Recognition of a GIY-YIG domain protein by a helical minibinder

An arginine at the end of a helix, flanked by a leucine and a tyrosine, placed a positive charge beside a hydrophobic patch on the target, a GIY-YIG domain-containing protein from Desulfotomaculum copahuensis.

Target sequence: MSYIVWKPIAERPRAYVFLGCEKQKNEKRSIYLGATPERAAARLRKLIGINDEYFHLVTELYRGRPGRKPQKSDQEKVIRSLLRLKARYKDEYVQSILEKALSDLGNNVAL

The starting binder had 81 residues in three helices: GEEEEEEEEFAKKWRKILKTVFKVAMEILKHMPKEQREEVFEDLLELIALAAFNDPELAIKYLKELRQFYLELEEEEEEED

Co-folded model of the target and the binder:
């Protein structure tokens, strides 16, 4: 059974996954995923694909590492991600949804 | 003081951002044709994961809801013939 471990290395927790039913050999079978849940989830997706096991492990990733307070730069990351989606998907309806979302984010940050 | 008030205001703003991101993900996934749905689903999972980093329980809730919705869309398409 696969599971997640967050190792507290020098105040920088790092996520590892132990894959399969080979718990007896776990030192040789652990794979480093990353230092944040979102990066670790992306790495895990490349390793095992999108399936029930993936979602179970992603749930463990987020529950094992508490969130942090958002910063203004984090909003810019979300905006950039929305712009990437807008560039990737040219469907007219998707474009309108993304433009509305970008506008709402801008309006919601104003007083 | 003013720093506490500023933090509370930004936290309210961030919850609005997360709600907006989730609504966008659901609308896009619902709209996209079957041939693009898996690729779109992957992109939308990454968007939610990025936006929800600060609220693990809400992130898990939204990721599960999006996955359940994706599975329901796939099931409907498989019933055709």
């Amino acid at each position: 059974m696969s599971y997640i471990v967050w190792k507290p290395i020098a105040e920088r927790p790092r996520a590892y996954v132990f894959l399969g039913c080979e718990k007896q050999k776990n030192e040789k079978r652990s794979i480093y995923l990353g230092a944040t849940p979102e990066r670790a989830a992306a790495r895990l997706r490349k390793l095992i694909g999108i399936n029930d096991e993936y979602f179970h492990l992603v749930t463990e990733l987020y529950r094992g590492r508490p969130g942090r307070k958002p910063q203004k730069s984090d909003q810019e990351k979300v905006i950039r991600s929305l712009l990437r989606l807008k560039a990737r998907y040219k469907d007219e309806y998707v474009q309108s949804i993304l433009e509305k979302a970008l506008s709402d984010l801008g309006n919601n940050v104003a007083l | 003081g003013e720093e506490e008030e500023e933090e509370e205001e930004f936290a309210k703003k961030w919850r609005k951002i997360l709600k907006t991101v989730f609504k966008v993900a659901m609308e896009i996934l619902k709209h996209m044709p079957k041939e693009q749905r898996e690729e779109v689903f992957e992109d939308l999972l990454e968007l939610i994961a990025l936006a929800a980093f600060n609220d693990p329980e809400l992130a898990i809730k939204y990721l599960k809801e999006l996955r359940q919705f994706y599975l329901e869309l796939e099931e409907e398409e498989e019933e055709e013939d």

All structures and effects on binding were computed from a model's assessment of the interface, not measured. Replacements were made in the best binder so far, called the parent, and carried forward only where stated. Replaced residues belong to the binder, and their contact partners to the target.

1. The first mutant was Asp43Asn + Asn54Asp, both in helix 2. Asp43 had formed a salt bridge with target Arg88, hydrogen-bonded to Tyr89 and touched Leu85, while Asn54 lay against Pro70. Computed binding went down. Asp54 touched Arg68 and Pro70, and Asn43 kept the hydrogen bond but lost the salt bridge, suggesting that a neutral amide could not substitute for the carboxylate.

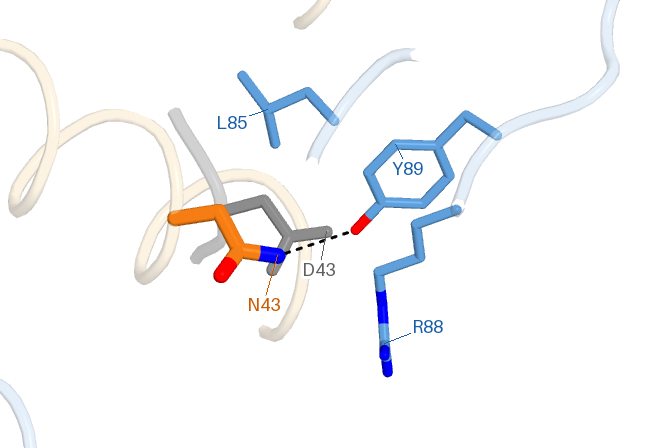
Asp43Asn with target Leu85, Arg88 and Tyr89, showing the old side chain in gray, the new in orange and target residues in blue. In every panel, a dashed line is a polar contact in that particular model; a bond that most other predictions lack is treated as absent in the text.

2. Gln36Tyr + Leu47Lys altered helix 2, where Gln36 had no lasting partner and Leu47 rested against target Leu82. The pair was predicted to be deleterious. Tyr36 reached Tyr89, and Lys47 left Leu82 to hydrogen-bond with Ser81. Placing a charge in a hydrophobic contact probably cost more than these gains returned.

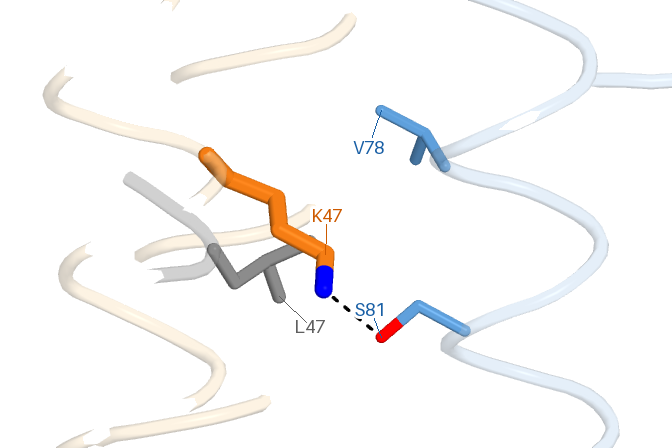
Leu47Lys with target Val78 and Ser81, the old binder superimposed on the new pose.

3. Trp14Met + Val24Thr + Arg67Tyr spanned helices 1 and 3. Trp14 had covered target Pro70, Asp74, Gln75 and Val78; Val24 touched Ile97; and Arg67 paired with Asp52 alongside Phe55. The combination was predicted to be neutral. Met14 retained only Pro70 and Gln75, Thr24 added Ala101, and Tyr67 traded the salt bridge for contact with Ile50 and Asn51. Gains and losses may have cancelled.

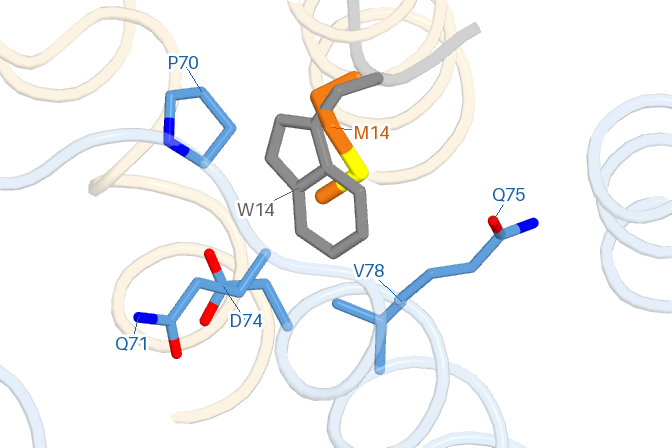
Trp14Met with target Pro70, Asp74, Gln75 and Val78.

4. In Glu39Met + Lys64Tyr, the original glutamate had grazed target Arg88 and Tyr89, and the lysine lay near the similarly charged Arg63. Computed binding was essentially unchanged. Met39 settled against Tyr89, while Tyr64 hydrogen-bonded to Thr59 and the Phe55 backbone. These seemingly useful contacts did not explain the lack of gain.

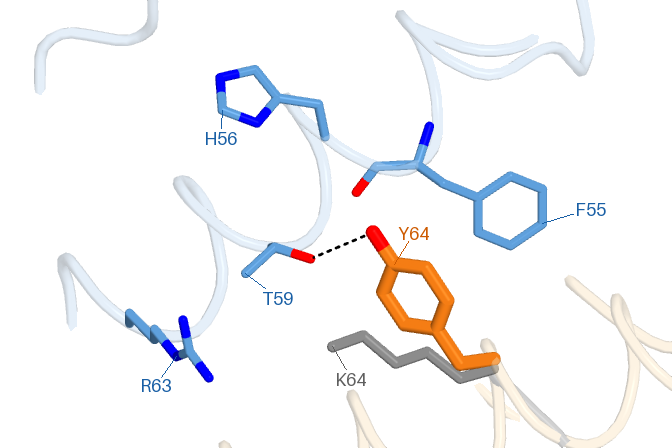
Lys64Tyr with target Phe55, His56, Thr59 and Arg63.

5. Asp43Tyr + Ile60Tyr replaced the partner of target Arg88 and a helix 3 residue nestled among Thr59, Tyr62 and Arg63. The change was computed to be unfavorable. Tyr43 lay against Arg84 and Leu85 without the aspartate's polar bonds, and Tyr60 retained only Arg63. Either ring may have been too bulky for its site.

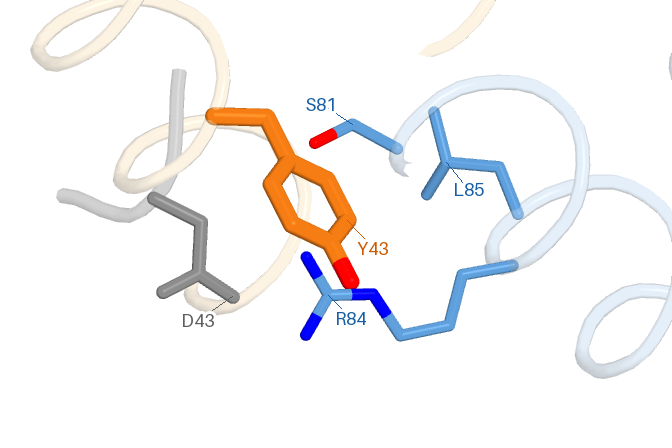
Asp43Tyr with target Ser81, Arg84 and Leu85, the old binder superimposed on the new pose.

6. Lys13Phe + Ile28His changed helix 1, where Lys13 had hydrogen-bonded to target Gln75 and Ile28 fitted against Val94, Ile97 and Leu98. The replacements were predicted to diminish binding. Phe13 exchanged the hydrogen bond for contact with Asp104, Leu105 and Asn108, and His28 kept only Val94. A polar imidazole was plausibly a poor match for that aliphatic patch.

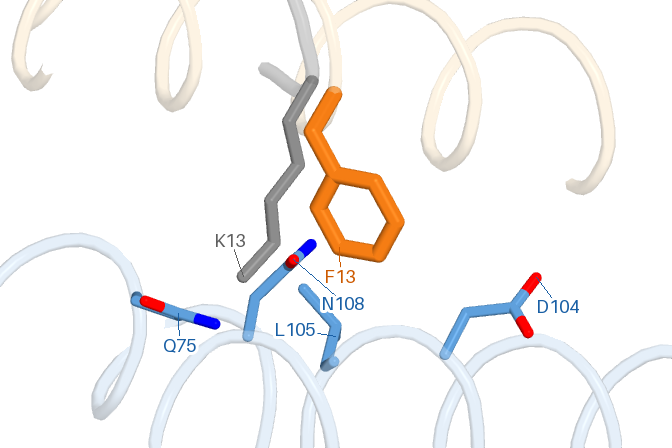
Lys13Phe with target Gln75, Asp104, Leu105 and Asn108, the old binder superimposed on the new pose.

7. Asp43Gln + Ile60Met put flexible side chains where the aspartate had engaged target Arg88 and Tyr89, and the isoleucine Thr59, Tyr62 and Arg63. Computed binding fell. Gln43 hydrogen-bonded to Arg84 instead, and Met60 held only Thr59. As in mutant 5, the original charge and branched shape seemed preferable, although their contributions could not be separated.

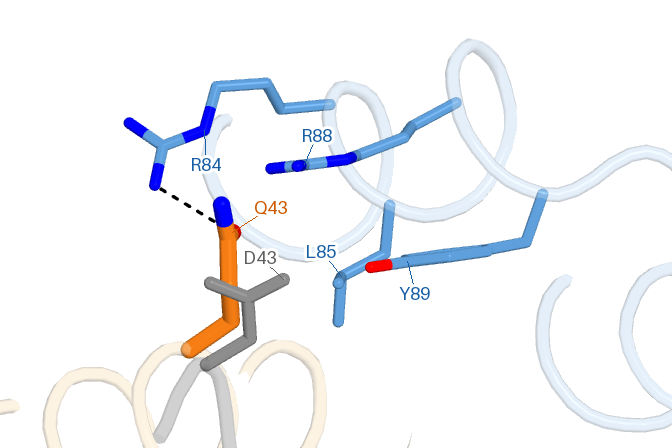
Asp43Gln with target Arg84, Leu85, Arg88 and Tyr89.

8. Next came Phe10Met + Thr20Leu + Arg67Tyr. Phe10 had lain along target Pro70, Gln71 and Lys72, Thr20 touched Ala101, and Arg67 engaged Asp52 and Phe55. The set was predicted to boost binding and became the parent. Met10 kept Pro70, Leu20 reached Leu105, and Tyr67 covered Ile50 and Phe55. Better hydrophobic coverage was a likely cause, though Arg67Tyr had also appeared in the neutral mutant 3 and no single replacement could be credited.

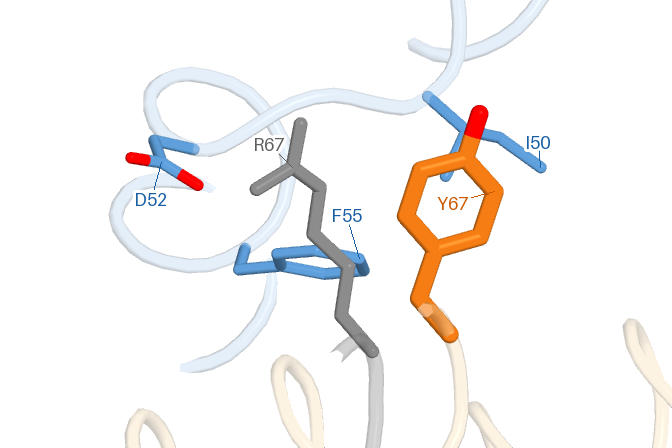
Arg67Tyr with target Ile50, Asp52 and Phe55.

9. Asn54Ser + Leu71Lys involved peripheral positions: Asn54 now only brushed target Pro70, and Leu71, in helix 3, had no regular partner. Computed binding went up, making this mutant the parent. Ser54 made no persistent contact, and Lys71 just reached Asp52. Charge attraction may have helped, but such faint contact explained little.

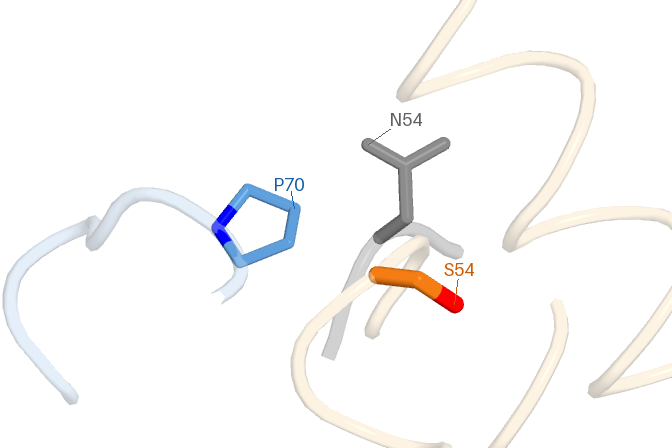
Asn54Ser with target Pro70.

10. Leu44Arg + Ala49Asp introduced charges into helix 2, where Leu44 had skimmed target Leu85 and Ala49 sat against Glu38. The pair was predicted to be strongly deleterious. Arg44 leaned on Leu85, while Asp49 formed a salt bridge with Arg65 and pressed against Pro37, Glu38 and Tyr62. A carboxylate crowded beside Glu38 may have disturbed the wider fit, since binder Phe41 also lost target Phe55.

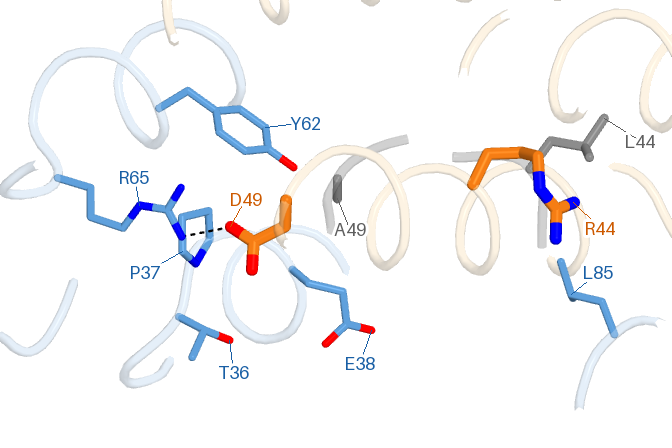
Ala49Asp and Leu44Arg with target Pro37, Glu38, Tyr62, Arg65 and Leu85.

11. Met10Trp + Leu20Phe enlarged the helix 1 residues that touched target Pro70 and the Ala101–Leu105 patch, respectively. This was computed to be unfavorable. Trp10 added Lys72 and Phe20 added Asp104, but binder Ile28 and Phe41 parted from target Ile97 and Phe55. The rings perhaps gained local contact at the expense of seating elsewhere.

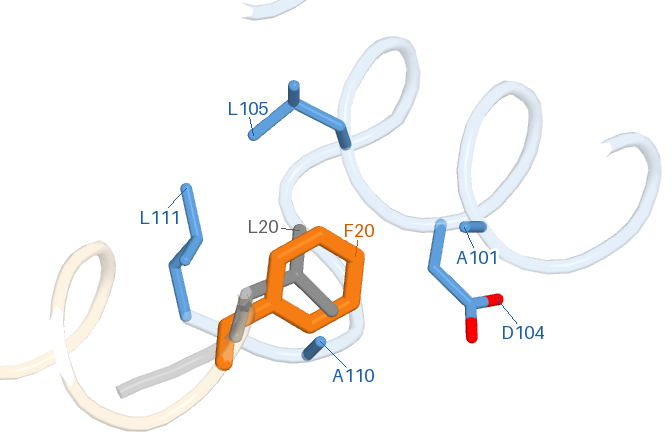
Leu20Phe with target Ala101, Asp104 and Leu105.

12. Leu50Ile + Phe53Glu altered the end of helix 2. Leu50 had contacted target Lys77 and Val78, and Phe53 lay among Arg68, Pro70 and Asp74. Computed binding dropped. Ile50 preserved the leucine's contacts, whereas Glu53 left Pro70 and Asp74, paired with Arg65 and approached Glu38. Lost aromatic packing and repulsion between the acids probably outweighed the new salt bridge.

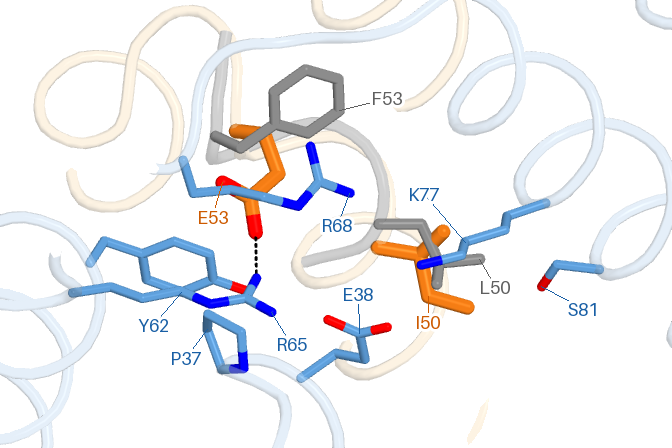
Phe53Glu and Leu50Ile with target Glu38, Arg65, Arg68 and Lys77.

13. Val40Gln + Glu42Trp replaced a valine lying against target Tyr89 and a glutamate touching Arg45 and Ile50. The predicted effect was neutral. Gln40 gave up Tyr89 and only grazed Leu85, while Trp42 kept the glutamate's partners. This stretch of helix 2 appeared tolerant, although a new salt bridge from binder Glu46 to target Arg84 may have masked a loss.

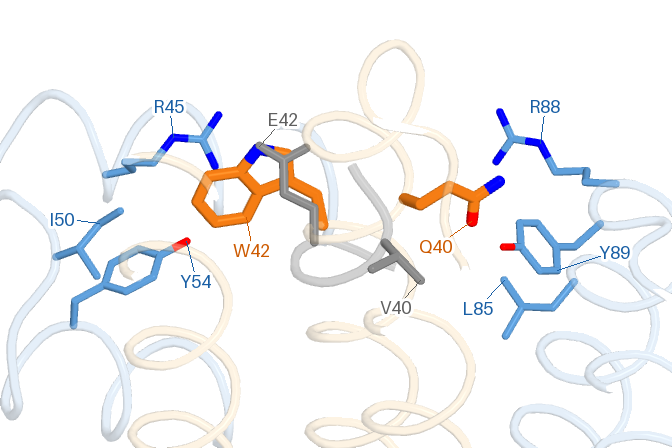
Glu42Trp and Val40Gln with target Arg45, Ile50, Leu85 and Tyr89.

14. Leu20Tyr + Asp43Phe + Glu46Tyr introduced three aromatic rings. Leu20 had contacted target Ala101 and Leu105, while Asp43 and Glu46 formed salt bridges with Arg88 and Arg45, respectively. The combination was predicted to diminish binding. The binder shifted position, with Tyr20 hydrogen-bonding to Asp104, Phe43 lying among Val78, Ser81, Leu82 and Leu85, and Tyr46 making only glancing contacts. The new packing apparently failed to replace the lost interactions, with Asp43 again a suspect.

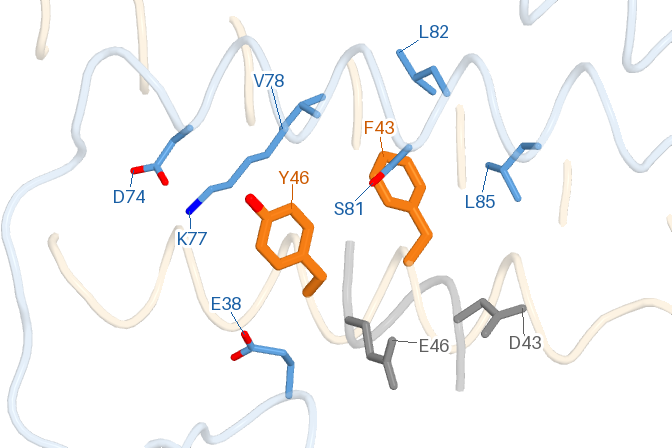
Asp43Phe and Glu46Tyr with target Glu38, Lys77, Val78, Leu82 and Leu85, the old binder superimposed on the new pose.

15. Val40Gly + Phe53Glu removed the side chain beside target Tyr89 and the ring among Arg68, Pro70 and Asp74. Computed binding went down sharply. Gly40 scarcely reached Tyr89, and Glu53 paired with Arg68 but again lay near Glu38. Binder His31 also lost its hydrogen bond to target Asp91. The larger penalty than in mutant 12 might reflect glycine loosening helix 2, since glutamine had been tolerated there.

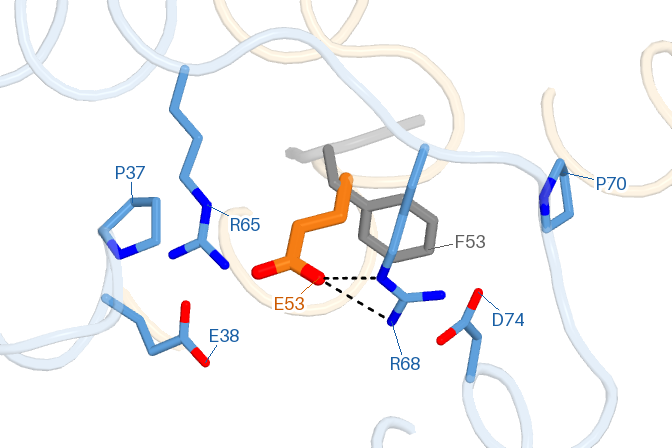
Phe53Glu with target Glu38, Arg65, Arg68, Pro70 and Asp74.

16. Glu27Asp + Glu42Val shortened two glutamates, the first at the fringe of target Tyr93 and Ile97, the second against Arg45 and Ile50. Computed binding stayed about level. Asp27 contacted Ile97 and Val42 retained Arg45. Together with mutant 13, this suggested that position 42 required neither a charge nor a particular size.

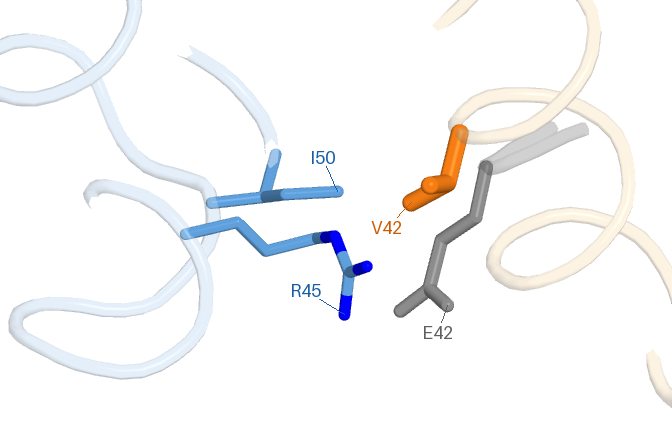
Glu42Val with target Arg45 and Ile50.

17. In Val21Leu + Glu46Asn, the helix 1 valine had only brushed target Val78, and the helix 2 glutamate had paired with Arg45. The mutant was predicted to be beneficial and was kept. Leu21 settled against Val78, Asn46 gave up the salt bridge and grazed Ala42, and binder Leu47 gained target Leu85. The longer leucine plausibly filled a hydrophobic gap, while binder Glu42 supplied Arg45 with a countercharge.

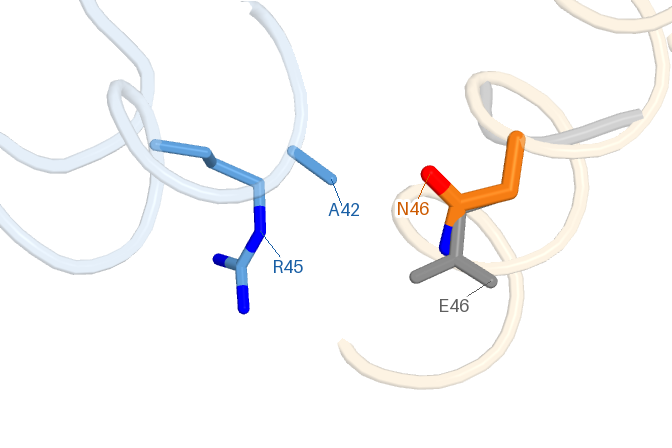
Glu46Asn with target Ala42 and Arg45.

Mutant 17 was the best design overall, with a confidently modelled interface and predicted binding far above that of the starting binder. It carried Phe10Met + Thr20Leu + Val21Leu + Glu46Asn + Asn54Ser + Arg67Tyr + Leu71Lys.

Final sequence: GEEEEEEEEMAKKWRKILKLLFKVAMEILKHMPKEQREEVFEDLLNLIALAAFSDPELAIKYLKELYQFYKELEEEEEEED

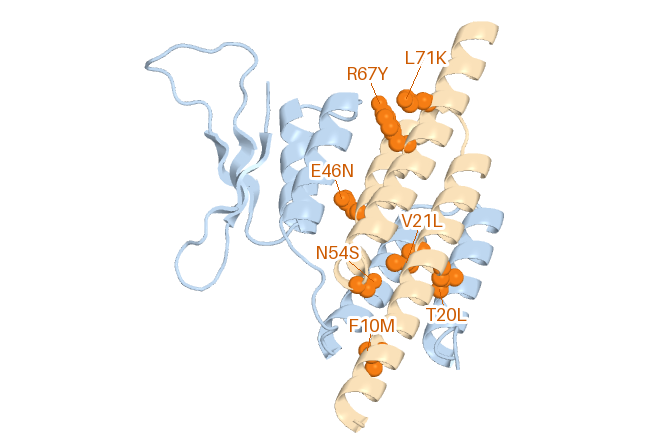
The final complex, with the target in pale blue, the binder in pale orange and side chains that differ from the start as orange spheres.

Because replacements always came in groups, individual preferences remained inferences. In binder helix 2, the predictions favored aspartate at 43, facing target Arg88 and Tyr89; every mutant lacking it fared worse. They also favored leucine at 47 against Leu82 and Leu85, a small uncharged residue at 49 beside Glu38, and phenylalanine at 53 against Arg68, Pro70 and Asp74. In helix 1, aliphatic side chains at 20, 21 and 28 suited the target's hydrophobic surface at Leu105, Val78 and Ile97, respectively. In helix 3, the favored arrangement placed isoleucine at 60 against target Tyr62, tyrosine at 67 over Ile50 and Phe55, and lysine at 71 opposite Asp52.

Binder positions 27, 39, 42 and 64 tolerated the replacements tried. The predictions disfavored combinations with acids at 49 or 53 near target Glu38, polar residues at 28 or 47, aromatic rings at 20 or 60, or glycine at 40 within helix 2.